Interviewer: The target is an anti-sigma factor antagonist from Adhaeribacter, or possibly one domain of it. Its site is mostly helical, with a short stretch of loop, and the binder is a nanobody.

The target sequence: MQVTHQKTPDSFVITIKGDIDATTSILVDSEINKIYGSPLKNLWIDCSEVQYLSSAGVGVFISHLQNLRKYKISLTLYGLKPKLKSVFSVLGLEHYLTLQPSLKDLSGIIIQELD

The starting nanobody: QVQLVESGGGLVQAGGSLRLSCAASGNIGGIRTMGWYRQTPGSQRELVATIIIYGGNLAGNTNYVDSVKGRFTISGDNAKNTVYLQMSSLKPEDTAVYYCNLVEFEDSRLEVITYWGQGTQVTVSS

Structure prediction before any mutation:
Amino acid sequence: MQVTHQKTPDSFVITIKGDIDATTSILVDSEINKIYGSPLKNLWIDCSEVQYLSSAGVGVFISHLQNLRKYKISLTLYGLKPKLKSVFSVLGLEHYLTLQPSLKDLSGIIIQELD
Amino acid sequence: QVQLVESGGGLVQAGGSLRLSCAASGNIGGIRTMGWYRQTPGSQRELVATIIIYGGNLAGNTNYVDSVKGRFTISGDNAKNTVYLQMSSLKPEDTAVYYCNLVEFEDSRLEVITYWGQGTQVTVSS
């Protein structure tokens, strides 16, 4: 399990490699928290190497939605495997965050304010 | 197995109010989304309102279809496994069968399980 971040001129980019469970979700939570000390308003999370996501893992994203909205930070998850993407869609999380198939699609996306 | 029991429907004059309740039976784990859909004859079910529930707490993450914003409020009581839809300023266009919906995430199988209630009729007279 590896969680790293890097910054671009417009975005705080987190890369997750491995499964997100109750133990490893703590690492994802810690990396997300670093955006609040940054002036960046786009949180991009590359999930293309995530195979499994527990309730605690989904819960980390849910737990940040209020603060992301408060600070007007948009959240986009990239590369979720189809089964995991379906979980987010059916739970209704697309009302609060954006799901995209690849980071390549970001170059054409208009940044939207979280509301 | 989860069962959903709706109540609170009925006949009301335009401008009036109703409160729908949906009680969920059974053990419901982790993350779930509960809410209300409505349907008129000849149409598909339409989302009305949803609320995300995580860790036994209402997360405050609510969503509404635009036509009910400011008039309808979804809320819940986790201790009772119950969600409510407070409907105010009702219009004839709100006449429909209202269905309770529960979606839960089962992470051991990476499955989402969907439950529906039997529906309760709401009729708004002009």

Designer: Nothing here has been made or assayed; structures and outcomes alike are computed. Numbering runs sequentially along each chain, not by an antibody scheme.

Interviewer: In the first round, would Y54R/D107F tighten or loosen the grip on the target?

Designer: Loosen it greatly, the prediction says. The binder's Tyr54 originally rests against target Gly59, while its Asp107 hydrogen-bonds to target Tyr52 and Ser55. The variant has no reliable pose. Phenylalanine cannot make aspartate's side-chain bonds, but either mutation could be responsible.

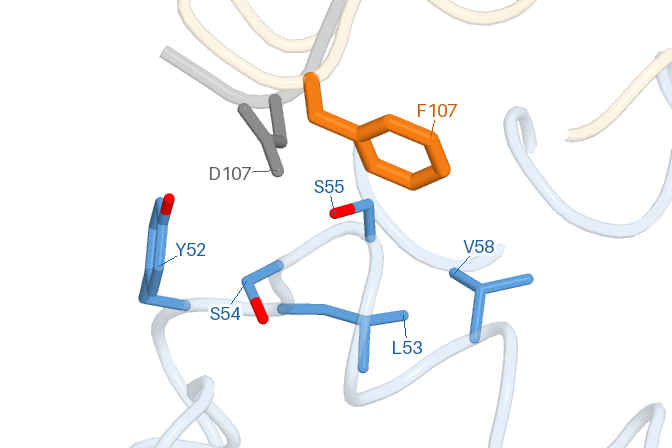
D107F near target Tyr52, Ser54 and Ser55, with the old side chain gray, the new one orange and target residues blue. These views use one predicted model apiece and draw its polar contacts as dashes; the text follows the consensus of the predictions, so the two can differ.

Interviewer: Is F105R likely to strengthen binding?

Designer: No, it probably weakens it severely. Phe105, in the binder's CDR3 loop, lies against target Ser55, Val58, Val87 and Leu91. With arginine, no convincing complex emerges, presumably because this largely hydrophobic patch cannot compensate for burying a charge.

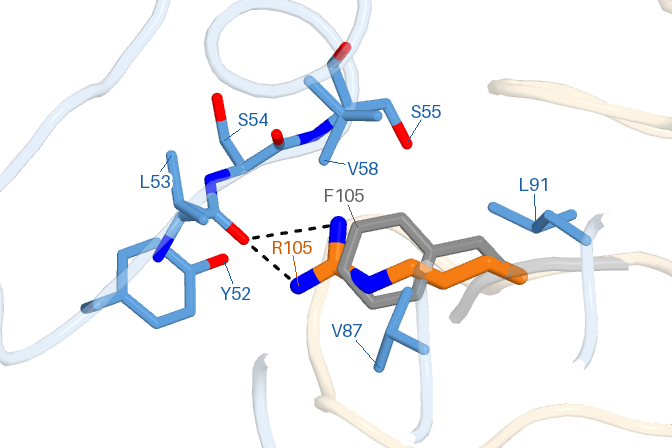
F105R among target Ser55, Val58, Val87 and Leu91.

Interviewer: Is Y54N/F105N favourable or unfavourable for binding?

Designer: Strongly unfavourable, as modelled. Two aromatic rings that touch the target become small polar amides, and the binder's placement turns uncertain. Lost hydrophobic packing is a plausible cause, though the two effects cannot be separated.

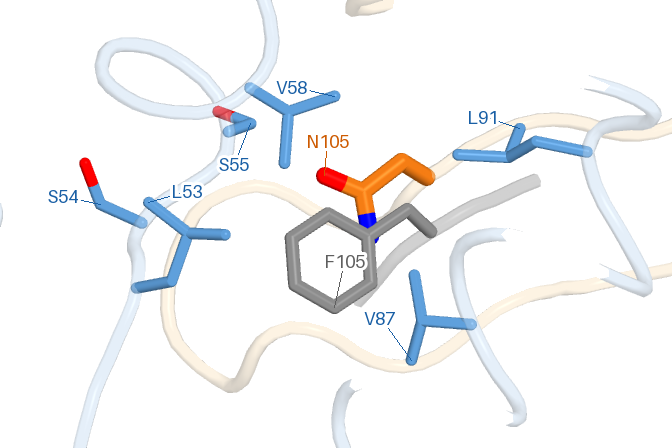
F105N beside target Val58, Val87 and Leu91.

Interviewer: Is G30D/I52L worse at binding than the starting design?

Designer: No, it is predicted to be better, and becomes the best design so far. In CDR1, Gly30 grazes target Ser55, whereas Asp30 has no lasting contact. In CDR2, Leu52 keeps isoleucine's contacts with target Ile62 and Tyr96 but loses Leu93. These contacts don't explain the gain or assign it to either mutation.

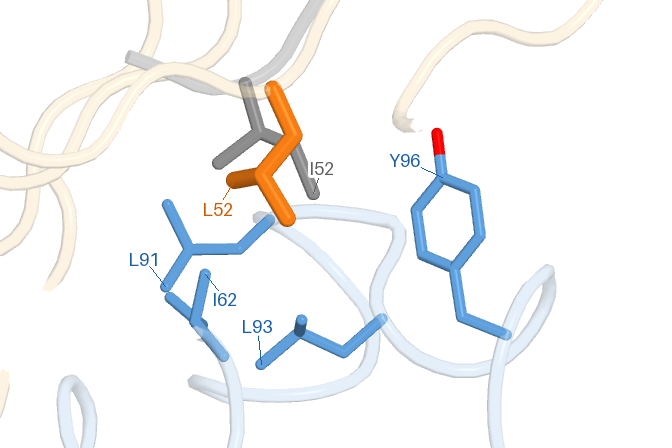
I52L with target Ile62, Leu93 and Tyr96.

Interviewer: With G30D/I52L carried forward, would E104F/D107K tighten or loosen the grip?

Designer: Loosen it sharply, by prediction. Binder position 104 only brushes target Leu91 either way. Lys107 loses aspartate's hydrogen bonds to target Tyr52 and Ser55, and nearby binder residues let go of target Val58 and Lys83. A long, positive side chain may unsettle CDR3, though E104F could contribute.

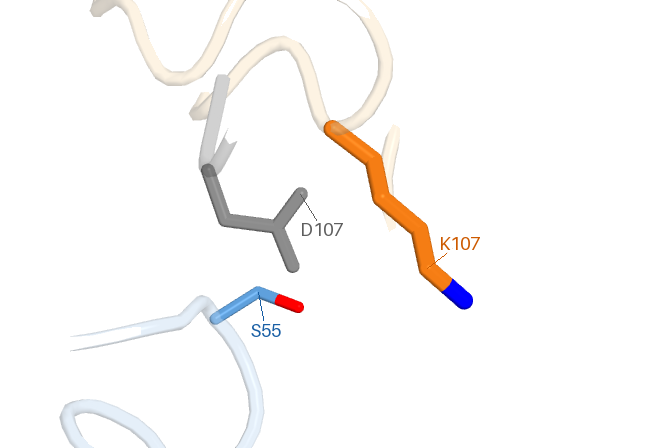
D107K near target Ser55, with the old binder laid onto the new pose.

Interviewer: Is Y54H/R109Q likely to strengthen binding?

Designer: No, it is probably neutral, and is not kept. The binder's His54 meets target Gly59 and Ile62, as tyrosine does in the best design so far. Gln109 retains the hydrogen bond to target Lys83, which uses the binder's backbone and so need not depend on arginine.

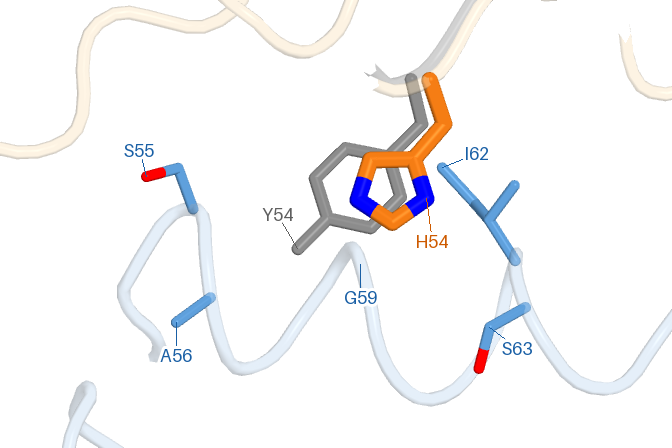
Y54H beside target Gly59 and Ile62.

Interviewer: Would you call Y54H/V112W favourable or unfavourable?

Designer: Very unfavourable in the prediction. The binder's Val112 normally nestles against target Val87 and Val90, and this variant has no trustworthy pose. Since Y54H is tolerated alongside R109Q, suspicion falls on tryptophan, which may be too bulky for valine's place.

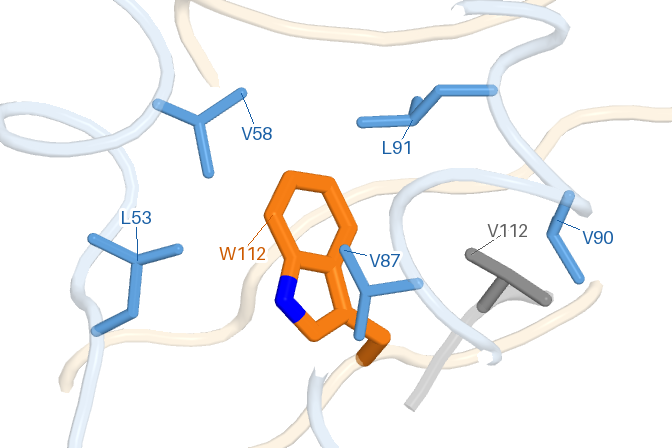
V112W near target Val87, Val90 and Leu91.

Interviewer: Does L52S/Y54D bind worse than the best design so far?

Designer: Yes, it is expected to be far worse. The binder's Leu52 and Tyr54 both touch target Ile62, and reach Tyr96 and Gly59 respectively. The variant cannot be placed with confidence. Serine and aspartate probably cover this nonpolar surface poorly, but their shares of the loss are unknown.

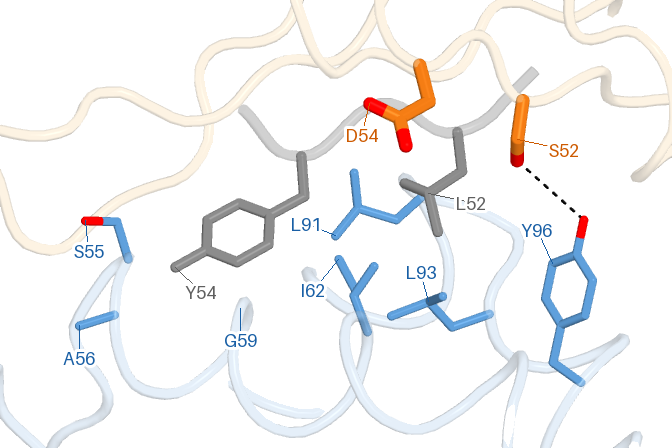
L52S/Y54D with target Gly59, Ile62 and Tyr96.

Interviewer: Would I31N/R109M tighten or loosen the hold?

Designer: Loosen it a great deal, as computed. The binder's Ile31 contacts target Ser55, Val58, Ile62 and Leu91, while Asn31 merely skims Ser55 and Ala56. Met109 loses the backbone bond to target Lys83, and the binder's Asn63 trades a bond to target His95 for contacts with Tyr96. A polar amide probably suits the hydrophobic patch badly, although both mutated positions lose contacts.

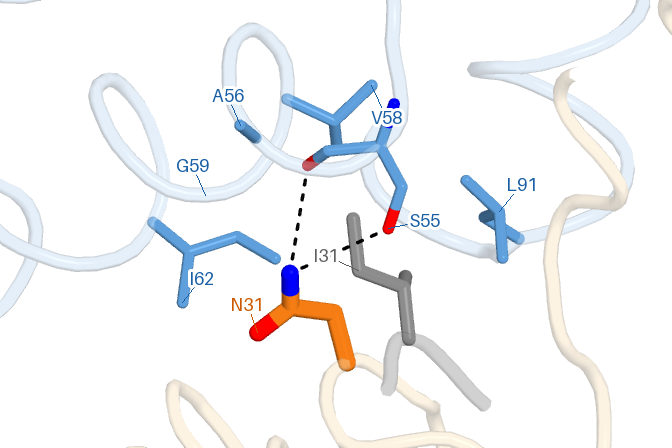
I31N among target Ser55, Val58, Ile62 and Leu91.

Interviewer: Is L110T likely to strengthen binding?

Designer: Yes, likely, and it joins the best design so far. The binder's Leu110 touches target Tyr52, Lys83 and Leu84; threonine keeps the latter two. A smaller, more polar residue may sit more comfortably beside the lysine, but the contacts alone don't account for the improvement.

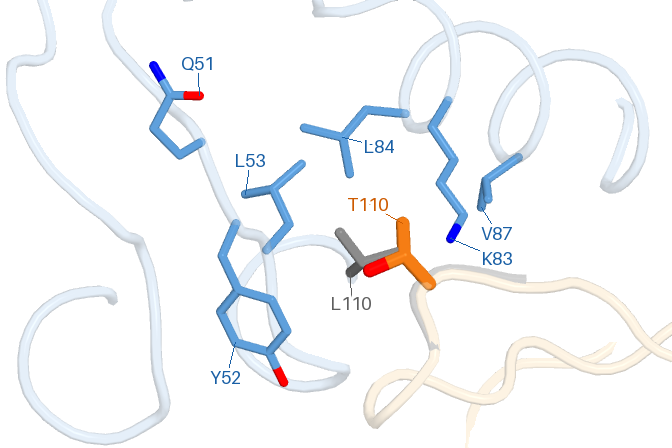
L110T near target Tyr52, Lys83 and Leu84.

Interviewer: On that background, is L52F/E104M favourable or unfavourable?

Designer: Heavily unfavourable, by prediction. The binder's Phe52 keeps target Ile62 but exchanges Tyr96 for Leu93, and Met104 makes no stable contact. Elsewhere, binder Ile31 loses target Ile62, Asn61 its bond to target Arg69, and Phe105 its contact with target Leu91. The larger ring may displace its neighbours, though this round does not isolate it.

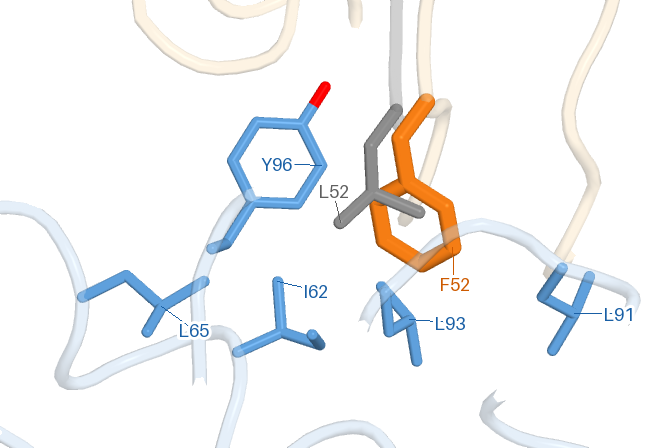
L52F with target Ile62, Leu93 and Tyr96.

Interviewer: Is D107T worse at binding than the best design so far?

Designer: Yes, it is predicted to be worse. The binder's Thr107 still lies against target Ser54 and Ser55, but the hydrogen bonds to Tyr52 and Ser55 disappear. Binder Phe105 also loses target Leu91. This suggests that contact alone is not enough: a carboxylate can accept bonds from both the backbone and hydroxyl of Ser55.

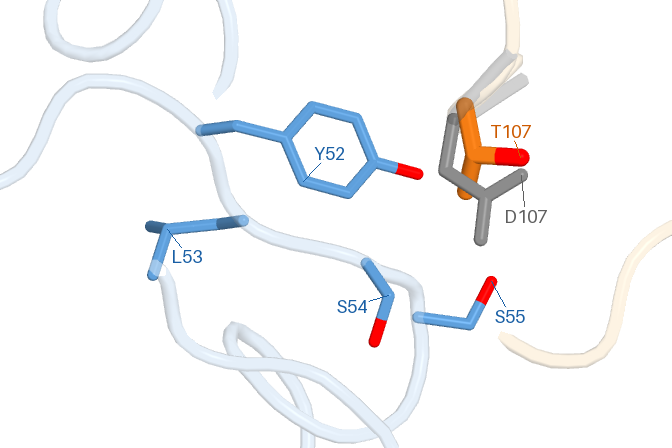
D107T beside target Tyr52, Ser54 and Ser55.

Interviewer: Would I31V/F105Y tighten or loosen the grip?

Designer: Tighten it, as modelled, and both mutations are carried forward. The binder's Val31 keeps all of isoleucine's partners. Tyr105 stays against target Ser55, Val58 and Val87, gives up Leu91, and adds a hydrogen bond to the backbone of target Leu53. Binder Leu52 also picks up target Leu93. The new hydroxyl is an appealing explanation, but neither mutation is seen alone.

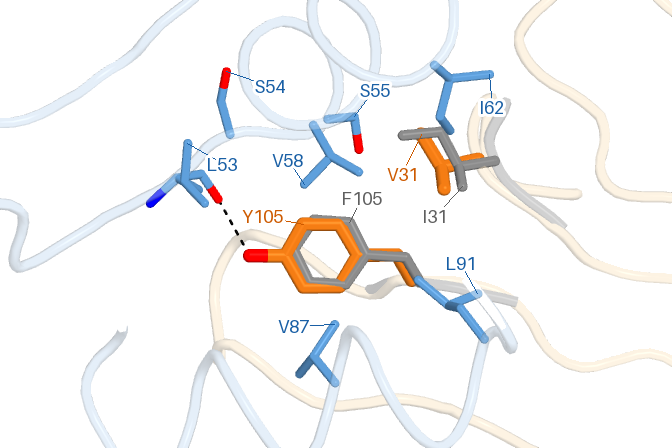
I31V/F105Y with target Leu53, Val58, Ile62 and Val87.

Interviewer: Is D107E/T110L likely to strengthen binding?

Designer: No, probably neutral, so the design stays put. The binder's Glu107 preserves the bonds to target Ser55 and bonds to Tyr52, which Asp107 no longer does in this design. Leu110 also regains target Tyr52. The retained carboxylate may explain the tolerance, or the two mutations may offset each other.

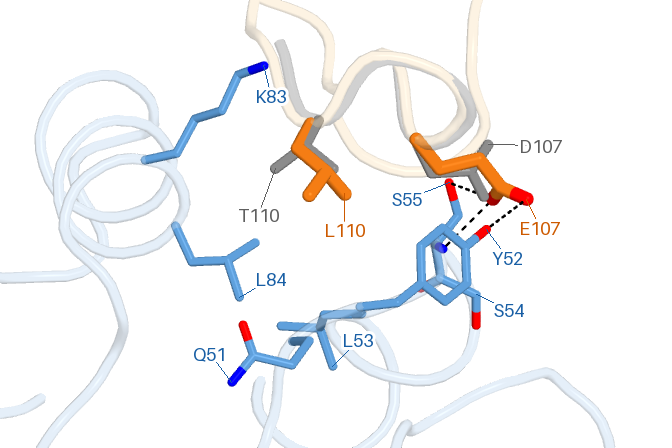
D107E/T110L near target Tyr52, Ser55, Lys83 and Leu84.

Interviewer: Is V103Q favourable or unfavourable for binding?

Designer: Neither; it looks neutral in the prediction and is not adopted. The binder's Val103 rests on target Val90, while glutamine only grazes Val90 and Leu91. Binder Val31 also loses target Leu91. Apparently that packing can loosen at little cost.

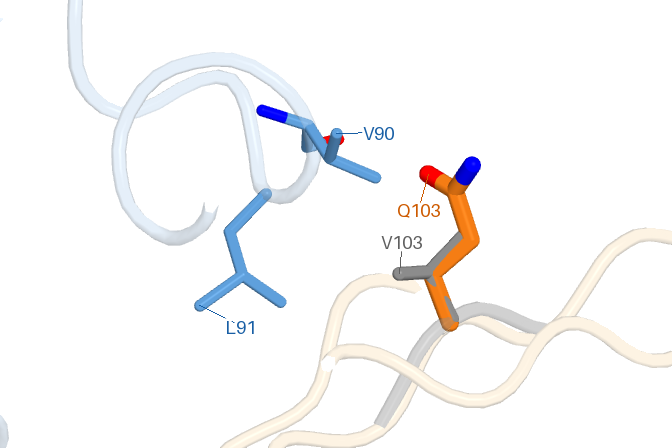
V103Q beside target Val90 and Leu91.

Interviewer: Is R109K worse at binding than the best design so far?

Designer: No, it is predicted to be equivalent, and arginine stays. The binder's Lys109 makes the same backbone hydrogen bond to target Lys83, which fits a contact that needs no specific side-chain group.

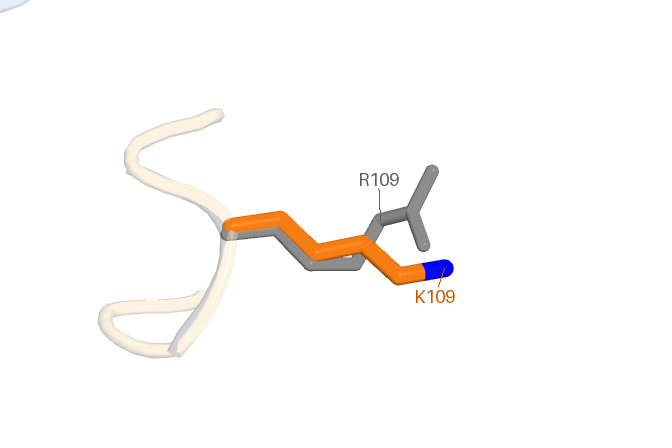
R109K, with no target residue close enough to be drawn.

Interviewer: Which design is best overall?

Designer: The one carrying G30D/I31V/I52L/F105Y/L110T. It is predicted to bind far better than the start, with a confidently modelled interface.

Its sequence: QVQLVESGGGLVQAGGSLRLSCAASGNIGDVRTMGWYRQTPGSQRELVATILIYGGNLAGNTNYVDSVKGRFTISGDNAKNTVYLQMSSLKPEDTAVYYCNLVEYEDSRTEVITYWGQGTQVTVSS

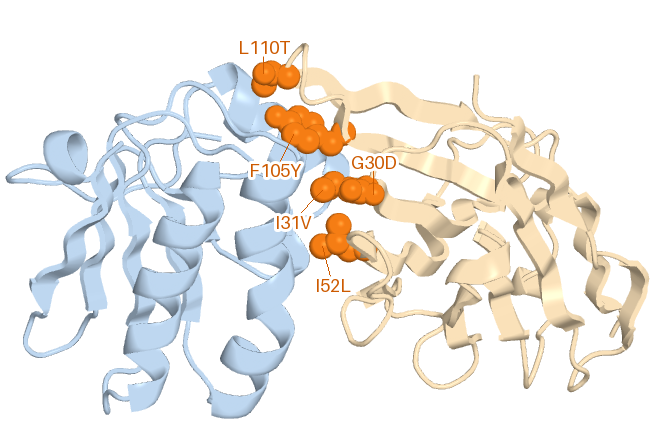
The whole final complex, with the target pale blue, the binder pale orange and side chains that differ from the start as orange spheres.

Interviewer: What does this target want from a binder?

Designer: The predictions favour hydrophobic cover over target Val58, Ile62, Val87 and Leu91. On the binder, that means valine or isoleucine at 31, leucine at 52, a ring such as tyrosine or histidine at 54, and a compact valine at 112. Position 105 calls for an aromatic residue, with tyrosine also reaching the target's backbone.

They also favour a carboxylate at binder position 107, facing target Ser55, and threonine over leucine at 110 when that is the only change. Positions 103 and 109 allow some variation, with every tolerated residue at 109 keeping its backbone bond. Binder Thr33, Gly60, Asn61 and Asn63 supply further modelled hydrogen bonds, though no round varies them.

The clearest things to avoid are arginine at 105 and threonine at 107. With less certainty, because the mutations come in pairs, the predictions also disfavour small polar residues at 31, 52, 54 or 105, phenylalanine or lysine at 107, and bulky rings at 52 or 112.